# Side-chain swaps in an antibody Fv against a Nudix hydrolase

The target is a Nudix hydrolase domain-containing protein from Pseudomonadota.

Target sequence: MPAPALRPGCAALAVMVRGDRVLLVRRANPPDAGLWGFPGGRIEWGETAASAAARELAEETGIQGTPGAVLPVIEAMDRAADGTVRHHYLMVPVLCRWLAGEGAPADDALEVGWFTAGDLETVATQLSDCVAEVAGLAFQAAHAD

Starting Fv, numbered sequentially along each chain: VH: QVQLQESGPGLVKPSETLSLTCTVSGFSVKFLALHWVRQAPGKGLEWLGVIYPNRQTVYNTPFTSRLTISVDTSKNQFSLKLSSVTAADTAVYYCARLGKSIRSHWGQGTLVTVSS VL: EIVLTQSPDFQSVTPKEKVTITCRASQSVDSDLHWYQQKPDQSPKLLIKHASTLISGIPSRFSGSGSGTDFTLTINSLEAEDAATYYCQQLDDYPRTFGQGTKLEIK

The predicted pose of the binder on its target:
Amino acid sequence: MPAPALRPGCAALAVMVRGDRVLLVRRANPPDAGLWGFPGGRIEWGETAASAAARELAEETGIQGTPGAVLPVIEAMDRAADGTVRHHYLMVPVLCRWLAGEGAPADDALEVGWFTAGDLETVATQLSDCVAEVAGLAFQAAHAD
Amino acid sequence: QVQLQESGPGLVKPSETLSLTCTVSGFSVKFLALHWVRQAPGKGLEWLGVIYPNRQTVYNTPFTSRLTISVDTSKNQFSLKLSSVTAADTAVYYCARLGKSIRSHWGQGTLVTVSS
Amino acid sequence: EIVLTQSPDFQSVTPKEKVTITCRASQSVDSDLHWYQQKPDQSPKLLIKHASTLISGIPSRFSGSGSGTDFTLTINSLEAEDAATYYCQQLDDYPRTFGQGTKLEIK
């Protein structure tokens, strides 16, 4: 039988700013297991990116957030030492406005945390790729007139 | 905490429409993907479908012509309708949150018997 | 449609023994496989997510392993309360599917 064709996946990120902090979760699963990143996951068949962001935010943190504007798409690609692509995703960051819930680690997430820009600099080596960039855009969007 | 509770008639006549609701407390249905699963007496679990926060649905193939899953945000409820039922549709029906990342929550289930 | 085949269908087990239940998928599901426990007249209860991640509050005697097509749920020292039916479920593709179930009883 021929091998299945490989295709990039699509995921959504829930990007929430409250005050001077962004919401992150510590990933349980590869490729970024143990690293902090935005709540998020695969966009399911028939679902929009906004819907996936709100759903994953609720699932991973228990926080209810209203999805809004989309930030620039991020490519996440992970390669083995021999150059073989192990994971390839297009990730759609969706700004989410807080509605309810304080956030607690769900059974599926290791930790939930709120990070200032300074906190992100302090823990930079513990962040998934592009987290600092997206957080910067989110802070700018949250503080715009 | 999120609570899910199924309700509806326990008995439905053949050829009629089975209609159930899933009442959600502790969380807004606006932000939930909600699945329906059933289990015929003495049998295994059968996934019926899902509704996402954007109100799009995905149905298991055998049910695409008979199944409707919907949401009423004003009542914080999900609904399931299964038309043209037969005795084969007799089962315990569950509403559930079934995600890869977060708390799996199941309702207690409600038995629906299809009988004349 | 991805078919999940569990083995065995039924097993009678002595307390304190190690129990192994397998789940074979008809095509790769990577690690998108969950394990549930269901006791009579109860809804299913999630034990293991993503093939190997133990759910908070589940006893450490439960463990899961595998990826791709072959998965295993292990109970290292069976307790009487573990008598139940166990199901695997894949979340890689639609329709979502479950294994046919494995019933464990206490001798």

All structures and binding changes described here are computed predictions, and none has been measured.

## Trial 1: VH Asn54→Arg

VH Asn54→Arg is strongly disfavored by the calculation. In CDR-H2, the asparagine hydrogen-bonds to the backbone of target Gly46 and sits against target Ser51, bonding to it through its own backbone. With arginine, the Fv cannot be placed reliably. A long, charged side chain probably fits poorly in this snug polar site. The starting design remains the incumbent, the best so far.

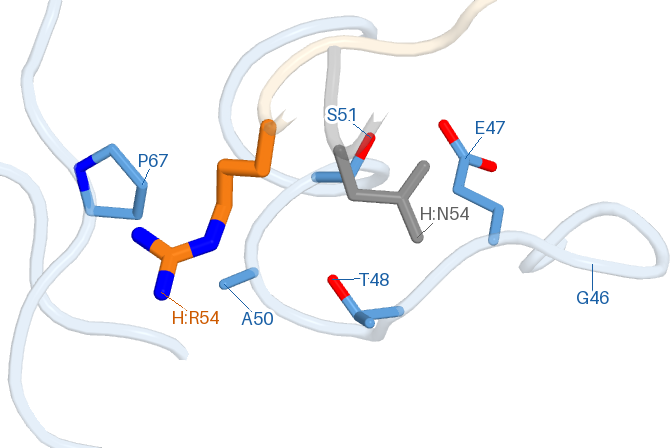
VH Asn54→Arg near target Gly46 and Ser51, with the old side chain gray, the new one orange and target residues blue. Here and below, any dashes link polar atoms that lie close in one sampled model; the text counts only contacts that most of the models share.

## Trial 2: VH Phe27→Asp + VH Ala33→Gln + VL Lys49→Tyr

Predicted binding is much weaker with these three swaps. In the incumbent, VH Phe27 rests on target Ala58, Gly62 and Gln64, VH Ala33 meets target Arg55, and VL Lys49 forms a salt bridge with target Asp108. The variant yields no trustworthy complex, so no single swap can be blamed. All are dropped.

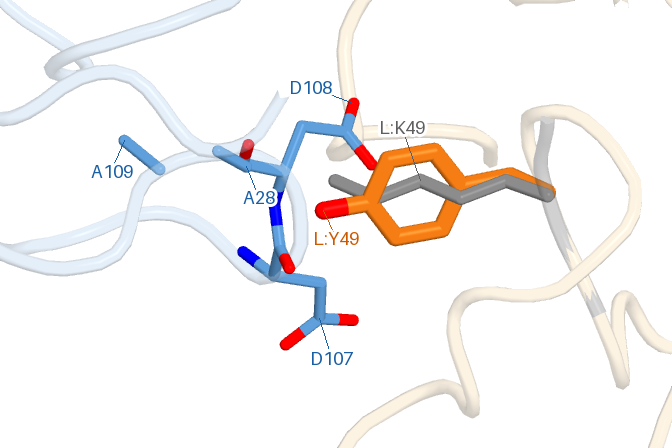
VL Lys49→Tyr near target Asp107 and Asp108, with the variant overlaid on the incumbent's pose.

## Trial 3: VH Lys100→Arg

With VH Lys100→Arg, the Fv is predicted to bind far more tightly. The CDR-H3 lysine lies near the like charge of target Arg42 with no compensating contact. Arginine has the same neighbor, but packs against it and forms a salt bridge with target Glu44, which also gains a hydrogen bond from VL Tyr94. Since the charge is unchanged, the benefit likely comes from arginine's reach and flat guanidinium group. This variant becomes the incumbent.

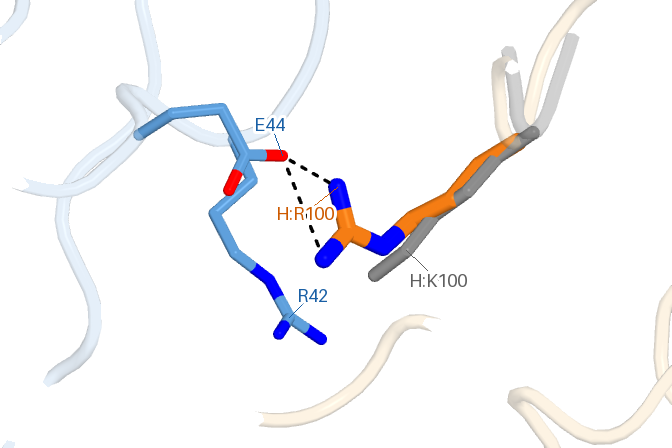
VH Lys100→Arg beside target Arg42 and Glu44.

## Trial 4: VH Ala33→Gly + VH Arg103→Leu

By the model, this pair makes the Fv much less likely to bind. Glycine gives up most of the contact with target Arg55. Leucine lies against target Glu59 and Ala106 but forfeits the arginine's salt bridge to target Asp107, plausibly a poor trade on an acidic surface. VH Ser28 also loses a backbone hydrogen bond to target Gln64. Either swap could be responsible, and neither is kept.

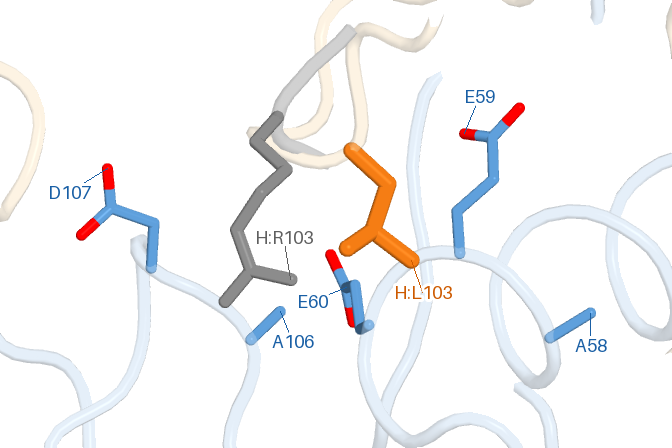
VH Arg103→Leu among target Glu59, Ala106 and Asp107.

## Trial 5: VH Phe31→Ile

The calculation heavily disfavors VH Phe31→Ile. The CDR-H1 ring covers the target around Gln64 and Gly65, and a shorter, branched side chain may be unable to do so. The variant's placement is too uncertain to confirm this, and the incumbent stands.

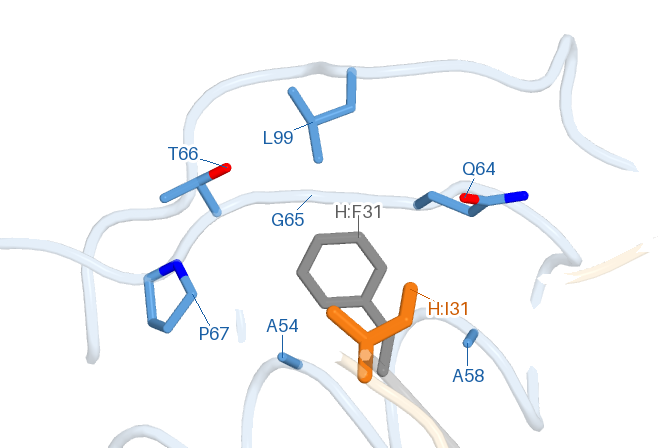
VH Phe31→Ile near target Gln64, Gly65 and Leu99.

## Trial 6: VH Leu32→Lys

VH Leu32→Lys makes predicted binding far weaker. The leucine only grazes target Ala58, and no dependable complex emerges with lysine, so the contacts do not explain the loss. The new charge might unsettle CDR-H1. The swap is discarded.

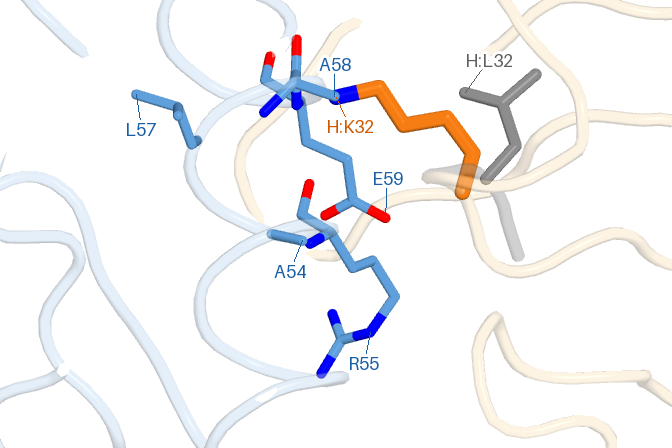
VH Leu32→Lys near target Ala58 and Glu59, with the variant overlaid on the incumbent's pose.

## Trial 7: VH Leu32→Gln + VH Gly99→Pro + VH Ser101→Lys

This combination is favored by the calculation. Where VH Ser101 hydrogen-bonds to target Glu56 and Glu60, lysine forms salt bridges with both and bonds to the backbone of target Gly40, despite approaching target Arg27. Proline firms up the contact with target Glu59, while glutamine only brushes the surface.

Elsewhere, VH Phe27 loses its packing, while VH Phe31 and Tyr52 gain contacts. Charge pairing by the lysine is an appealing explanation, but the trial does not isolate it. All three swaps enter the incumbent.

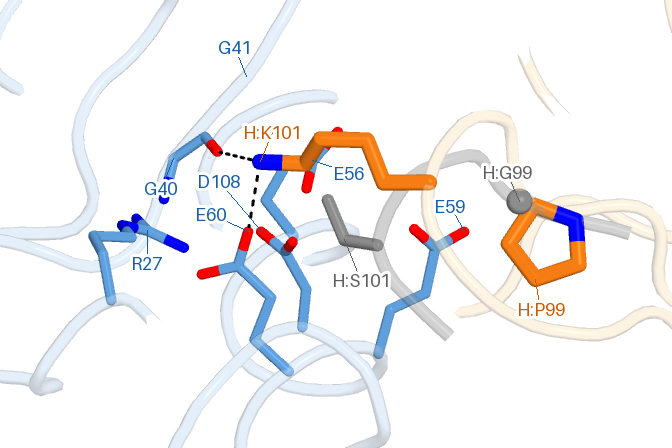
VH Ser101→Lys + VH Gly99→Pro with target Gly40, Glu56, Glu59 and Glu60.

## Trial 8: VH Ile102→Thr

Predicted binding is about the same with VH Ile102→Thr. Isoleucine touches target Glu59, Ala106 and Asp107, whereas the smaller threonine keeps only Ala106. This suggests that nonpolar contact with the two acids adds little. The incumbent is unchanged.

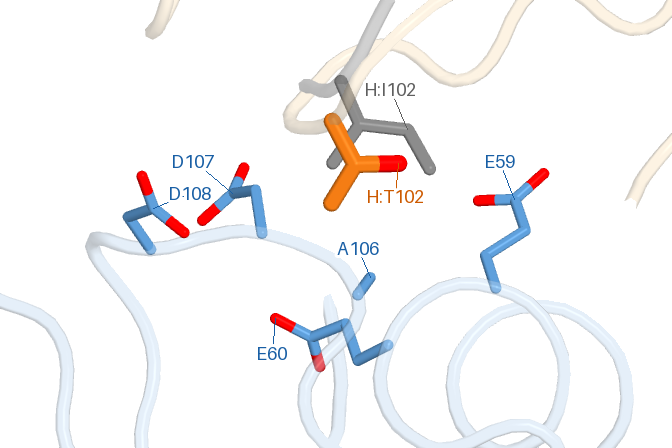
VH Ile102→Thr near target Glu59, Ala106 and Asp107.

## Trial 9: VH Tyr52→Asn

The calculation has no clear preference about VH Tyr52→Asn. The tyrosine spans the target loop from Glu44 to Glu47 and bonds to its backbone at Trp45, while asparagine touches only Glu47. New hydrogen bonds from VH Asn54 and a salt bridge between VL Lys49 and target Asp107 may offset the losses. The incumbent keeps its tyrosine.

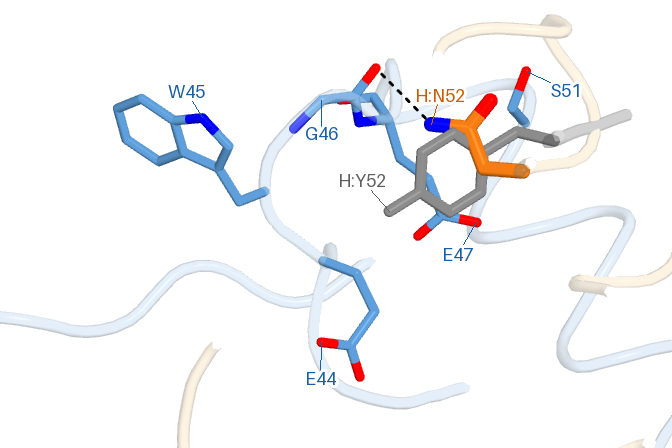
VH Tyr52→Asn beside target Glu44, Trp45, Gly46 and Glu47.

## Trial 10: VH Gln56→Asn + VH Ile102→His

The Fv carrying both swaps is predicted to bind more tightly. Glutamine scarcely meets target Gly46, but the shorter asparagine hydrogen-bonds to its backbone. Histidine keeps contact with target Glu59 and Ala106 and trades Asp107 for Asp108, with which VL Lys49 gains a salt bridge. A polar ring may suit this acidic patch, although the two contributions cannot be separated. The pair is carried forward.

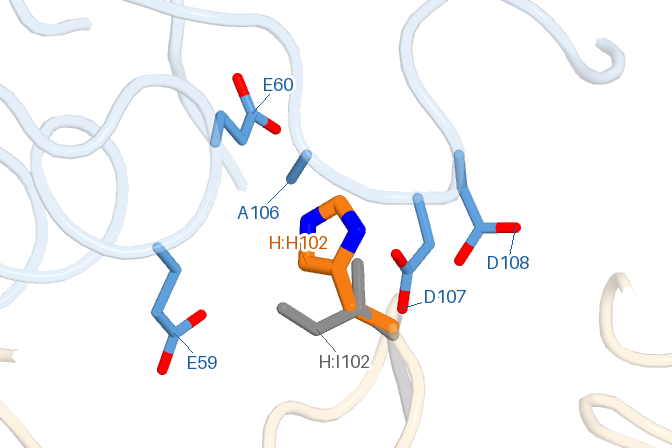
VH Ile102→His among target Glu59, Ala106 and Asp108.

## Trial 11: VH Pro53→Ser + VH Arg103→Tyr + VL Lys49→Tyr

These swaps leave the Fv less likely to bind, by the model. Serine replaces proline's packing against target Ser51 and Arg55 with a hydrogen bond to Ser51. VH Tyr103 bonds to the backbone of target Glu59, while VL Tyr49 only skims target Asn29. The salt bridges to target Asp107 and Asp108 both disappear, which may outweigh the new bonds. The incumbent holds.

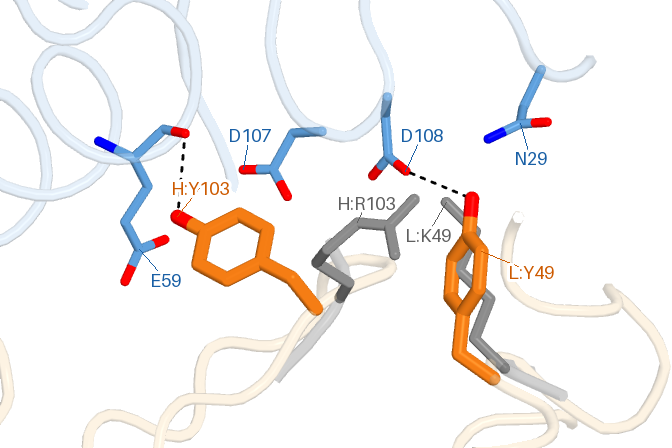
VH Arg103→Tyr + VL Lys49→Tyr with target Asn29, Glu59, Asp107 and Asp108.

## Trial 12: VH Gln32→Tyr + VH Asn54→Thr + VL Tyr94→Ser

Predicted binding is weaker for this trio. VH Tyr32 adds packing against target Ala58 and Glu59 and a bond to the Ala58 backbone. However, VH Thr54 lacks the backbone hydrogen bond to target Ser51, and VL Ser94 keeps contact with target Trp45 but loses the bond to Glu44. The lost bonds may matter more than the added contacts. None of the swaps is retained.

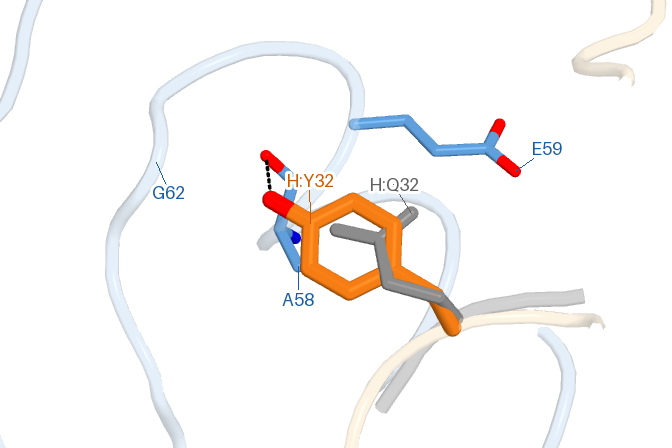
VH Gln32→Tyr near target Ala58, Glu59 and Gly62.

## Trial 13: VH Tyr52→Asn

On the current incumbent, VH Tyr52→Asn is disfavored by the calculation. Asparagine bonds to the backbone of target Gly46, and VH Asn54 gains hydrogen bonds, but the ring's broad contact is again lost. This time VL Lys49 loses its salt bridge to target Asp108, whereas in trial 9 it gains one to Asp107. A swap's cost apparently depends on the surrounding sequence. Tyrosine stays.

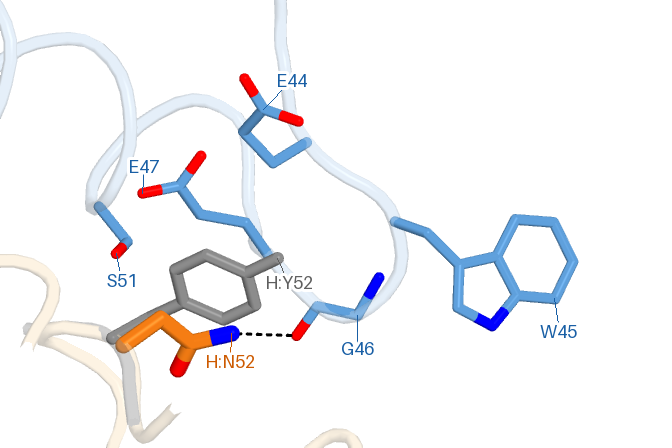
VH Tyr52→Asn with target Trp45, Gly46, Glu47 and Ser51.

## Trial 14: VH Gln32→Leu + VH Asn54→Ser + VL Tyr94→Phe

This variant is predicted to bind more weakly. VH Leu32 makes little contact, and VH Ser54 keeps the backbone bond to target Ser51 but not the packing. VL Phe94 still rests on target Trp45 but has no hydroxyl for target Glu44. In CDR-H1, VH Phe27 regains its packing while Ser28, Lys30 and Phe31 lose contacts. The same three positions change together in trial 12, so the cause remains unresolved. The incumbent is kept.

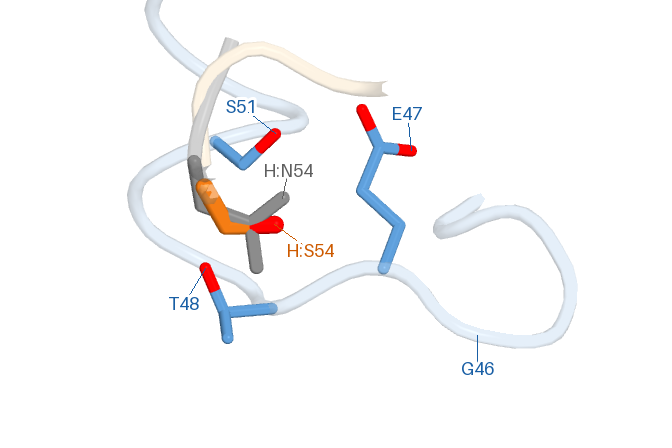
VH Asn54→Ser near target Gly46, Thr48 and Ser51.

## The final design

The best design overall comes from trial 10, and its predicted binding is far stronger than that of the starting Fv. All its swaps lie in VH: Leu32→Gln + Gln56→Asn + Gly99→Pro + Lys100→Arg + Ser101→Lys + Ile102→His.

Final sequence: VH: QVQLQESGPGLVKPSETLSLTCTVSGFSVKFQALHWVRQAPGKGLEWLGVIYPNRNTVYNTPFTSRLTISVDTSKNQFSLKLSSVTAADTAVYYCARLPRKHRSHWGQGTLVTVSS VL: EIVLTQSPDFQSVTPKEKVTITCRASQSVDSDLHWYQQKPDQSPKLLIKHASTLISGIPSRFSGSGSGTDFTLTINSLEAEDAATYYCQQLDDYPRTFGQGTKLEIK

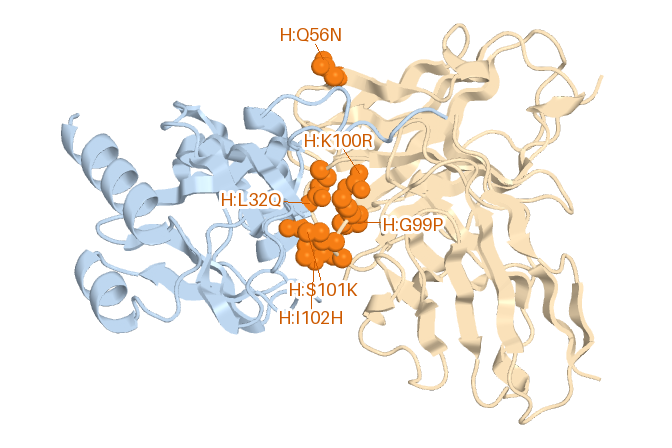
The final complex, with the target pale blue, the Fv pale orange and side chains that differ from the start as orange spheres.

## What this target wants from a binder

The predictions favor positive side chains matched to the target's acids. The clearest case is VH Arg100, which reaches target Glu44 where lysine does not. Combined swaps also support VH Lys101 at target Glu56 and Glu60, VH Arg103 at target Asp107 and VL Lys49 at target Asp108.

Around these charges, the model prefers aromatic rings at VH Phe31 and, depending on context, VH Tyr52. Less direct evidence supports VL Tyr94 for its bond to target Glu44, and VH Pro99 and His102 against target Glu59. Short amides at VH 54 and 56 appear to suit target Ser51 and Gly46.

The predictions argue against arginine at VH 54, isoleucine at VH 31, lysine at VH 32, and combinations that give up the salt bridges to target Asp107 and Asp108.